# Substitutions in a minibinder against a histidine kinase domain

The target was a signal transduction histidine kinase dimerisation/phosphoacceptor domain-containing protein.

Target sequence: MAAADPGPPAARDEPWPSAPEERLTRLVHDLRTPLTIVSGFADLLRRRSDLTEEQRAEYLTRLGDAATDLRAILDSERADRLG

Starting binder sequence: PPPALRRWLREGRELQRRMDAYAAEFRAALRSGLVPEFKQPVMRQVIVQSGAFRRRTARIRRRARSPEEEARSLRRLVERNRRYLRSRVLIVEA

Predicted starting complex, target first:
């Protein structure tokens, strides 16, 4: 489900809940974790003028990985709902 | 135990200790009221991670069908949690 960085770190191996309220609760919870990381690295990239090229590349990579996690969670919920 | 299992049990214990130390530090920092707002949820995620990793390690150890499967499952868990922790520490320490 989530890429290499789920949060809490446990990758979800549970089926999506059937009840709409439980699905929404899980969705909001699961999205919040990678979103925090996207926001954190975005803030670092904006605030720090002293990053080396290696540091900038690492932070962008980690930001991109977290954004991929966001997409994977949304895609999984949609696939389950439409399947 | 086989050498791979011995390694990943050791790696798991080392990572648990490191996460527990960060969690304690972050709980104290959060109580101080001095942590910038954008770092606070990152610190909370590490605090939650510390407990979640402990529970998942215990589950793998209970449910593994062989020492080889146990080692592979622990390796995957440790490697994932190292990446998780590194991203958060980078944000907090910047």
């Amino acid at each position: 489900m989530a890429a290499a960085d789920p949060g809490p770190p446990a990758a979800r191996d549970e089926p999506w809940p059937s009840a709409p309220e439980e699905r929404l609760t899980r969705l909001v919870h699961d999205l919040r974790t990678p979103l925090t990381i996207v926001s954190g690295f975005a803030d670092l990239l904006r605030r720090r003028s002293d990053l080396t090229e290696e540091q900038r590349a690492e932070y962008l990579t980690r930001l991109g990985d977290a954004a991929t996690d966001l997409r994977a969670i949304l895609d999984s919920e949609r696939a389950d709902r439409l399947g | 135990p086989p050498p791979a299992l011995r390694r990943w049990l050791r790696e798991g214990r080392e990572l648990q200790r490191r996460m527990d130390a960060y969690a304690a530090e972050f709980r104290a920092a959060l109580r101080s009221g001095l942590v910038p707002e954008f770092k606070q949820p990152v610190m909370r995620q590490v605090i939650v991670q510390s407990g979640a990793f402990r529970r998942r390690t215990a589950r793998i150890r209970r449910r593994a069908r062989s020492p080889e499967e146990e080692a592979r499952s622990l390796r995957r868990l440790v490697e994932r949690n190292r990446r998780y922790l590194r991203s958060r520490v980078l944000i907090v320490e910047a």

However plausible, the structures and binding effects described here were computed, not measured.

## The helical binding face

Trial 1, p.Pro41Ile + p.Ser87Asp, was predicted to destabilize the complex greatly compared with the starting design, the initial reference. Binder Pro41, in helix 2, had rested on target Thr36, while binder Ser87, in helix 3, had touched target Phe41 and hydrogen-bonded to target Arg62. The variant could not be placed reliably, and the effects of the two substitutions could not be separated.

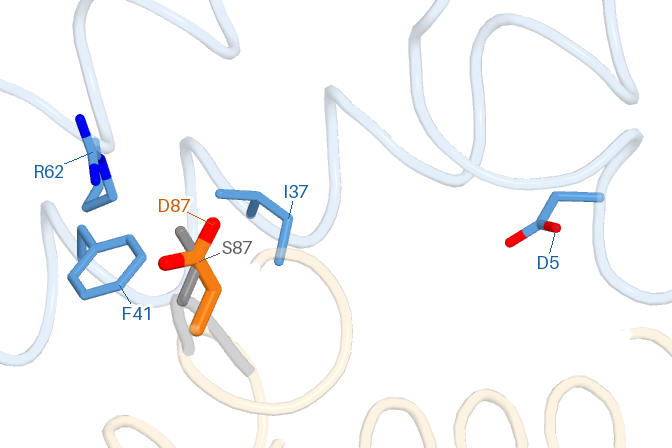
The p.Ser87Asp site, with the old side chain in gray, the new one in orange and target residues, including Ile37, Phe41 and Arg62, in blue. These views use one predicted model apiece and draw its polar contacts as dashes; only those that persist from model to model count as bonds in the text.

In trial 2, p.Phe38Glu was predicted to destabilize the complex severely. The binder's ring, in helix 2, had lain against target Arg47, and no dependable binding mode emerged for the variant. Glutamate can pair with arginine, but the smaller packing surface and possible repulsion from nearby target Asp43 may have mattered more.

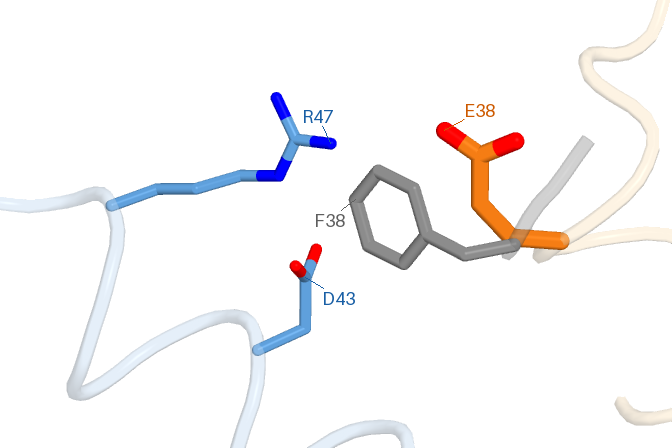
The p.Phe38Glu site beside target Asp43 and Arg47.

Trial 3 combined p.Arg80Pro + p.Leu90Ser, with a large predicted destabilization. Binder Arg80 had touched target Ala11, and binder Leu90 had nestled among target Phe41, Tyr59 and Arg62. The variant had no credible placement. Proline could have disrupted helix 3, and small, polar serine could have left the leucine's site unfilled.

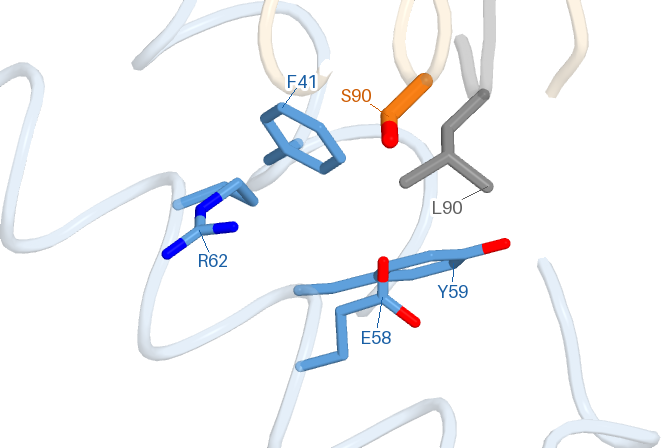
The p.Leu90Ser substitution among target Phe41, Glu58, Tyr59 and Arg62.

The substitution in trial 4, p.Ile91Arg, was predicted to destabilize the complex strongly. Binder Ile91, in helix 3, had covered a nonpolar patch formed by target Ile37, Gly40, Phe41 and Leu44. The variant's position was uncertain, but burying a long, charged side chain there would probably have been costly.

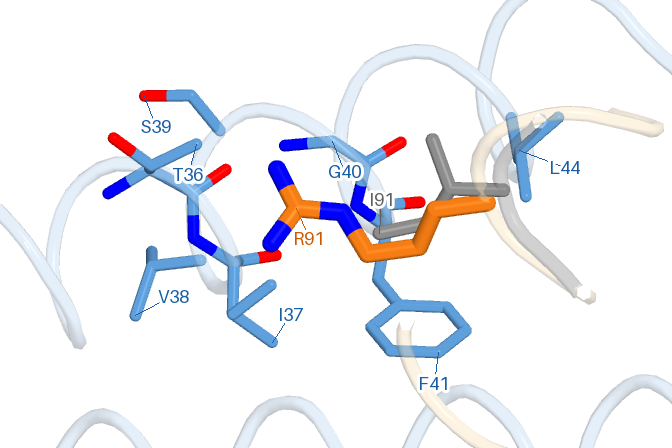
The p.Ile91Arg variant laid onto the earlier design's pose, near target Ile37, Gly40, Phe41 and Leu44.

Trial 5, p.Tyr84Pro, was predicted to destabilize the complex. Binder Tyr84 had leaned on target Thr33, whereas proline made no lasting contact and the binder sat differently. Proline lacks the backbone amide hydrogen that a helix uses, so distortion of helix 3 may have compounded the lost packing.

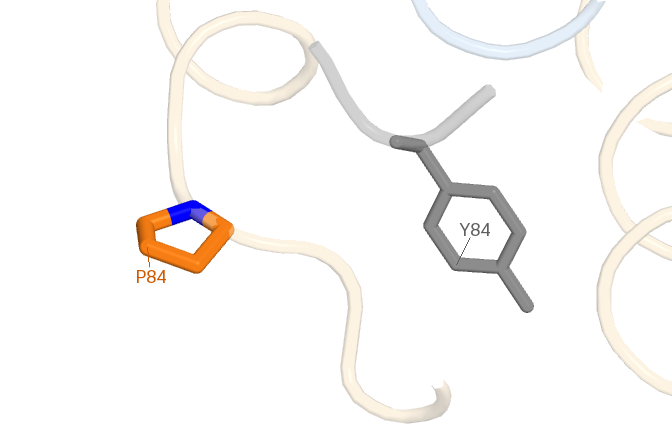
The p.Tyr84Pro site, with the old binder laid onto the new pose and no target residue near enough to draw.

## Charged and polar borders

In trial 6, p.Arg86Asp was predicted to stabilize the complex greatly, and the variant became the reference. Binder Arg86, in helix 3, had formed a salt bridge with target Glu58 but also pressed against the positive target Arg62. Aspartate only grazed that arginine, suggesting that the benefit came from relieving repulsion.

The binder also shifted. Its Phe38 reached target Leu44 and its Arg76 paired with target Asp13, although its Arg56 approached the like-charged target Arg12. Binder Pro41, Gln45 and Arg80 lost their packing against target Thr36, Thr33 and Ala11, respectively.

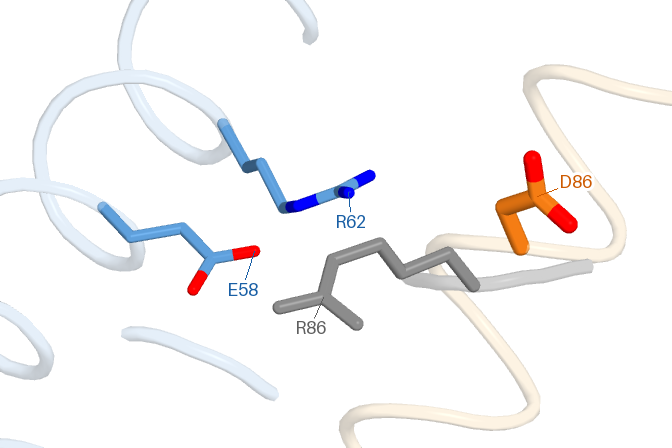
The p.Arg86Asp substitution next to target Glu58 and Arg62.

Trial 7 introduced p.Gln45Tyr + p.Arg80Asp, which was predicted to destabilize the complex. At binder position 45, tyrosine lay against target Arg32 and Thr36 but lacked glutamine's hydrogen bond to the latter. Binder Arg80 had bonded to the backbone of target Ala10 and rested on target Arg12, while aspartate merely skimmed that stretch. Binder Arg88 also lost its hydrogen bond to target Thr33, so several losses could have contributed.

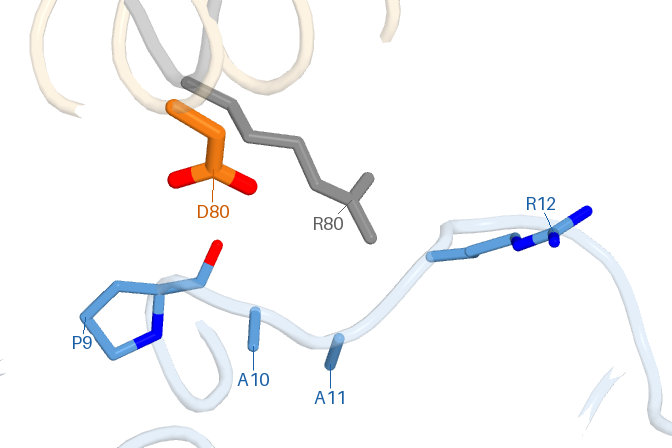
The p.Arg80Asp site with target Pro9, Ala10, Ala11 and Arg12.

With p.Phe38Tyr in trial 8, predicted stability was essentially unchanged, and the reference was kept. Binder Phe38 had contacted target Asp43, Leu44 and Arg47, of which tyrosine retained only Arg47. An aromatic ring against that arginine seemed sufficient, with no evident gain from the hydroxyl.

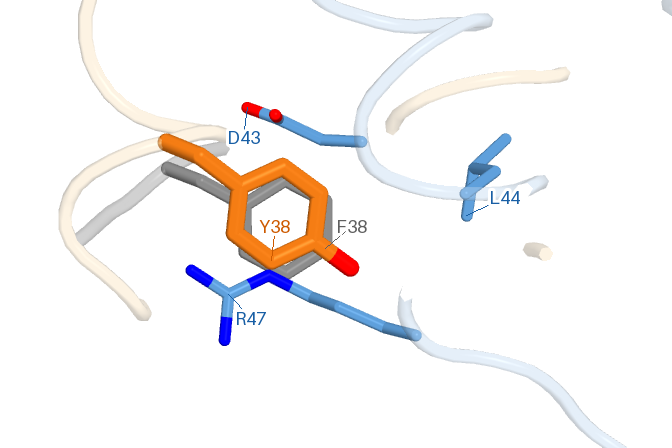
The p.Phe38Tyr substitution beside target Asp43, Leu44 and Arg47.

Trial 9, p.Arg59His + p.Arg80His, was predicted to leave the complex about as stable and was not carried forward. Binder position 59, in helix 2, lost its salt bridge to target Glu14. Binder His80 touched target Pro8 and Ala10 without the former backbone hydrogen bond. As the binder shifted, its Arg88 exchanged a hydrogen bond to target Thr33 for packing against target Ile37. The gains may have offset the losses, or these contacts mattered little.

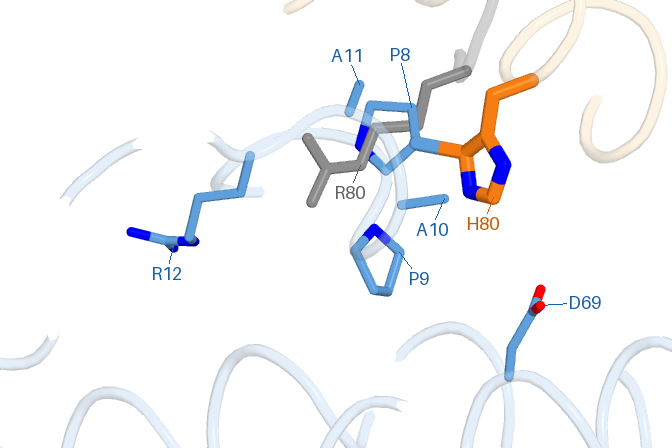
The p.Arg80His site near target Pro8, Ala10, Arg12 and Asp69.

A large destabilization was predicted for p.Arg83Pro in trial 10. Binder Arg83 had formed a salt bridge with target Asp69, and the variant yielded no trustworthy arrangement. Proline removed the charge and probably disturbed helix 3 as well, so the value of the salt bridge alone remained unknown.

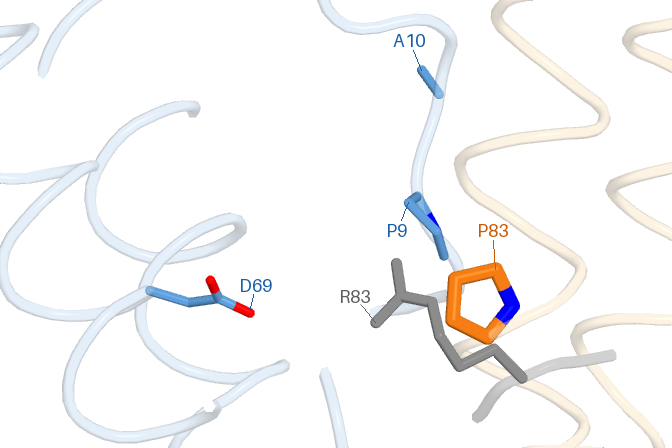
The p.Arg83Pro substitution with target Pro9, Ala10 and Asp69.

## Along the target helix from Arg32 to Arg47

Trial 11, p.Leu90Asp, was predicted to destabilize the complex severely. Binder Leu90 had fitted against target Phe41, Tyr59 and Arg62, and the aspartate variant found no reliable fit. The chance of pairing with arginine apparently did not repay placing a charge against aromatic rings. As with serine in trial 3, the result suggested a need for hydrophobic bulk.

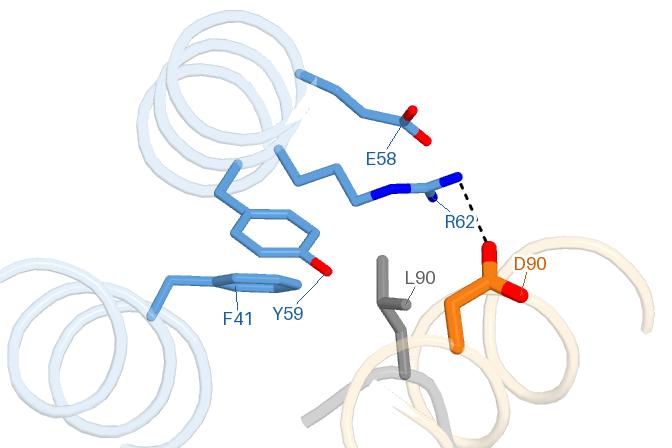
The p.Leu90Asp site among target Phe41, Glu58, Tyr59 and Arg62.

In trial 12, p.Gln45Met + p.Arg56Lys was predicted to destabilize the complex. Binder Met45 touched target Thr33 but gave up glutamine's packing and hydrogen bond with target Thr36. Farther along helix 2, binder Lys56 kept no consistent contact where arginine had rested on target Arg12. Either loss could have been responsible.

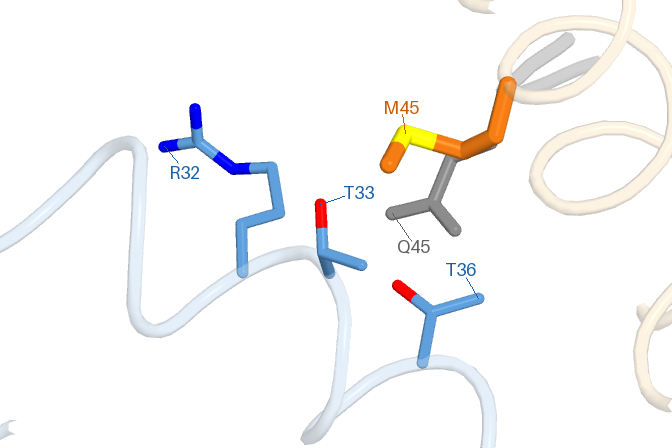
The p.Gln45Met substitution near target Arg32, Thr33 and Thr36.

Trial 13 paired p.Phe38Trp + p.Gln49Val, which was predicted to stabilize the complex, and both entered the reference. Binder Trp38 met the same target residues as phenylalanine, Asp43, Leu44 and Arg47, while neither side chain at binder position 49 made a persistent contact. Binder Gln45 gained packing against target Thr33, binder Arg88 lost its hydrogen bond to that threonine, and binder Ile91 lost contact with target Leu44. The broader ring may have packed better, but neither substitution was tested alone.

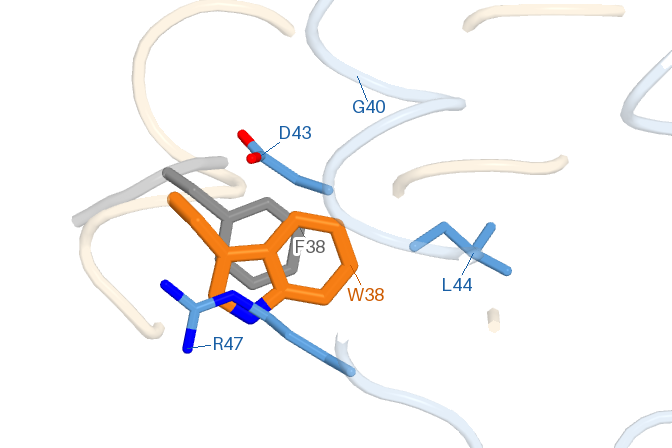
The p.Phe38Trp site with target Gly40, Asp43, Leu44 and Arg47.

For trial 14, p.Trp38Val, the prediction was a destabilized complex. Binder Val38 scarcely reached target Asp43 and Arg47 and no longer met target Leu44, while binder Gln45 lost its packing against target Thr33. Valine, though hydrophobic, seemed too short to span this surface.

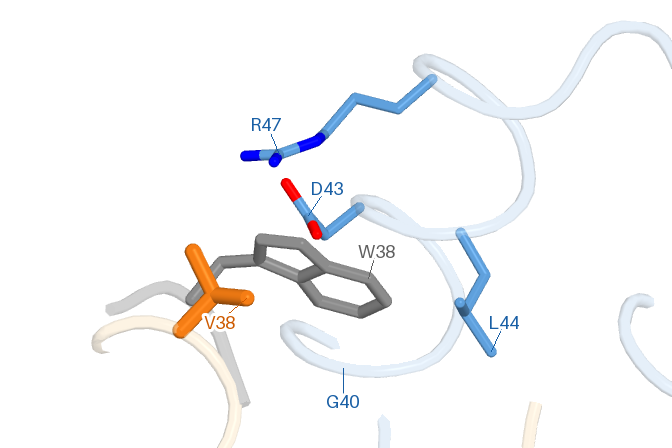
The p.Trp38Val substitution beside target Gly40, Asp43, Leu44 and Arg47.

Trial 15, p.Arg75Glu + p.Tyr84Trp, was predicted to destabilize the complex strongly. In helix 3, binder Arg75 had only brushed target Asp5, whereas binder Tyr84 had lain against target Thr33 and Ile37 and hydrogen-bonded to target Asp69. No reliable placement resulted. Tryptophan may have fitted poorly and lost the polar link, though the charge reversal could also have contributed.

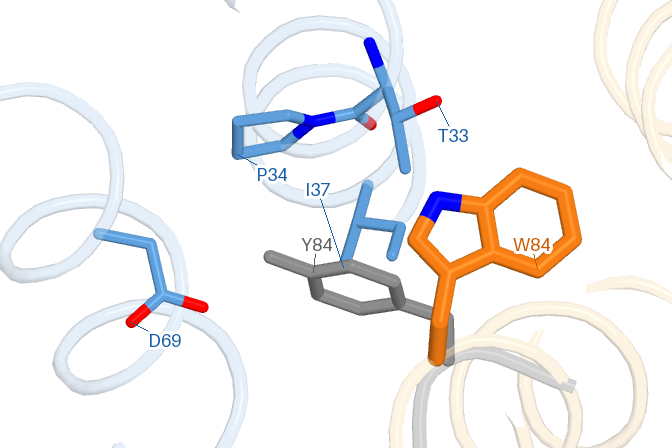
The variant carrying p.Tyr84Trp laid onto the earlier design's pose, with target Thr33, Pro34, Ile37 and Asp69.

In trial 16, p.Trp38Arg + p.Arg56Glu brought a large predicted destabilization. Binder Trp38 had covered target Asp43, Leu44 and Arg47, and binder Arg56 had touched target Arg12 despite their like charges. The variant's binding mode was unresolved, so its contacts could not show whether losing the ring, reversing the charge or the combination was responsible.

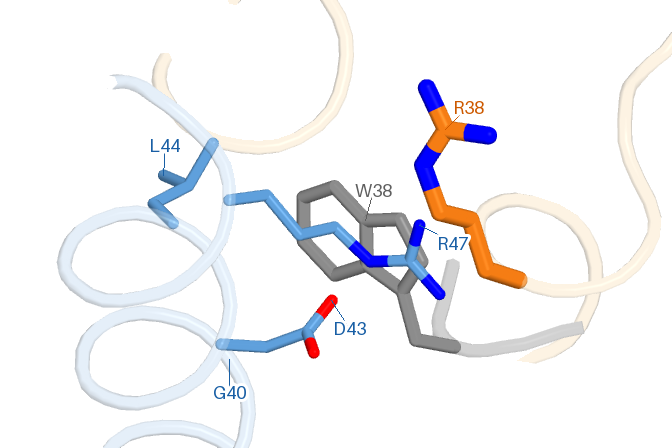
The p.Trp38Arg site near target Gly40, Asp43, Leu44 and Arg47.

## The surface around target Ile37

Trial 17, p.Arg88Met, was predicted to stabilize the complex and became the reference. Binder Arg88, in helix 3, had made only glancing contact with target Thr33 and Ile37, whereas methionine settled against both. A flexible, uncharged side chain probably suited this largely nonpolar spot better.

Binder Val49 now reached target Thr33. Binder Gln45 packed against target Arg32 and hydrogen-bonded to target Thr33, replacing its bonds to the target's Arg32 backbone and Thr36. Binder Arg56 also moved clear of the charge on target Arg12.

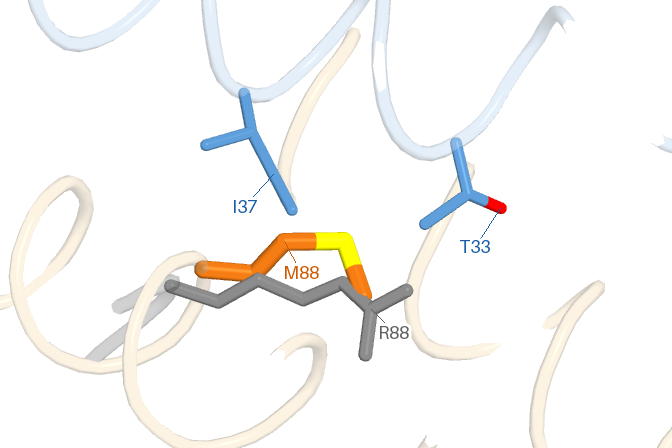
The p.Arg88Met substitution next to target Thr33 and Ile37.

In trial 18, p.Ser87Asp made little difference to predicted stability, and serine was retained. Binder Asp87 still touched target Ile37 and Phe41, and it replaced the hydrogen bond to target Arg62 with packing and a salt bridge. The cost of partly burying a charge may have cancelled that gain. This cast suspicion on p.Pro41Ile in trial 1, although the reference had changed since then.

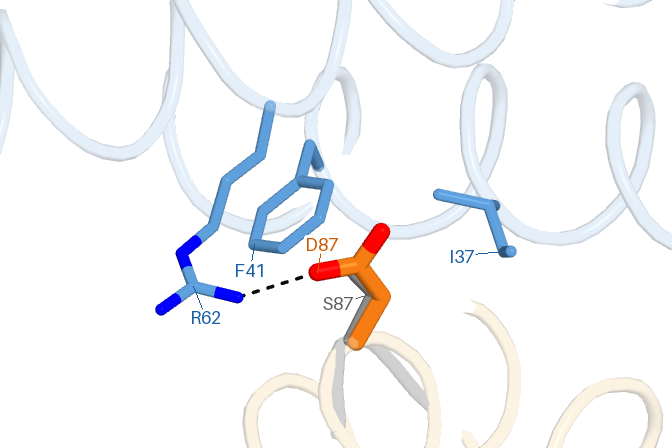
The p.Ser87Asp site with target Ile37, Phe41 and Arg62.

Trial 19, p.Trp38Arg + p.Tyr84Arg, was predicted neither to stabilize nor to destabilize the complex appreciably, and the reference stood. Binder Arg38 retained contact only with target Arg47, despite their like charges. Binder Arg84 still lay against target Thr33 and Ile37, lost target Pro34, and formed a salt bridge with target Asp69 in place of tyrosine's hydrogen bond.

Binder Arg83 lost its own bridge to that aspartate, binder Ile91 left target Leu44, and the backbone of binder Ala94 gained a hydrogen bond to target Arg48. These changes may have balanced out. Arginine at binder position 38 was thus tolerable here, which hinted that p.Arg56Glu had contributed to the outcome of trial 16.

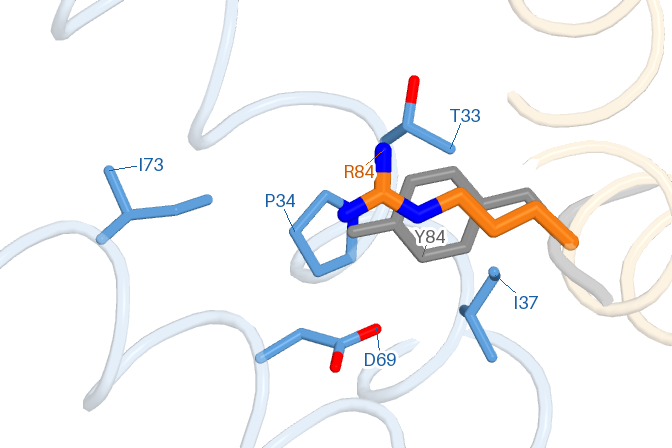
The p.Tyr84Arg substitution among target Thr33, Pro34, Ile37, Asp69 and Ile73.

## The whole interface

The best design was that of trial 17, carrying p.Phe38Trp + p.Gln49Val + p.Arg86Asp + p.Arg88Met. Its interface was modelled with confidence, and its complex was predicted to be far more stable than the starting one.

Final binder sequence: PPPALRRWLREGRELQRRMDAYAAEFRAALRSGLVPEWKQPVMRQVIVVSGAFRRRTARIRRRARSPEEEARSLRRLVERNRRYLDSMVLIVEA

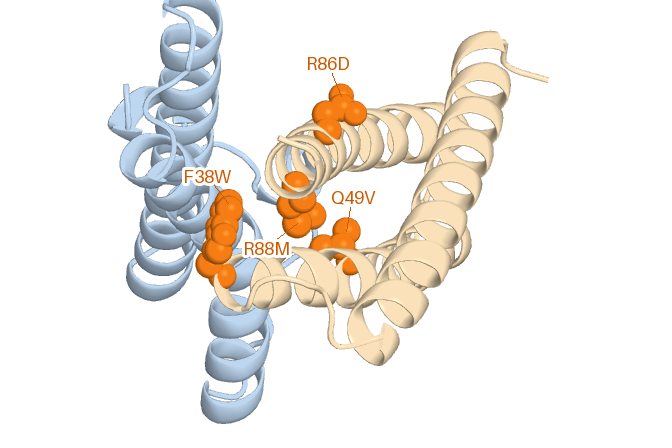
The final complex, with the target in pale blue, the binder in pale orange and side chains that differ from the start as orange spheres.

The predictions favored a hydrophobic face on binder helix 3, with Met88 against target Thr33 and Ile37, Leu90 against target Phe41, Tyr59 and Arg62, and Ile91 over the patch around target Gly40. Beside these, binder position 84 suited a side chain that could both pack and bond to target Asp69. Near target Arg62, serine or aspartate served at binder position 87, and aspartate was much preferred to arginine at binder position 86.

On binder helix 2, the predictions favored an aromatic ring at position 38 against target Arg47, with tryptophan alongside binder Val49 faring best. Binder Gln45 supplied hydrogen bonding near target Thr33 and Thr36, though it was replaced only in paired substitutions. Binder Arg56, Arg59, Arg80 and Arg83 bordered the interface with salt bridges, although histidines were tolerated together at 59 and 80.

The predictions disfavored proline in helix 3, aspartate or arginine in place of binder Leu90 or Ile91 respectively, and a short or acidic side chain at binder position 38. Nonpolar packing and relief of repulsion appeared to be better guides than simply adding a salt bridge.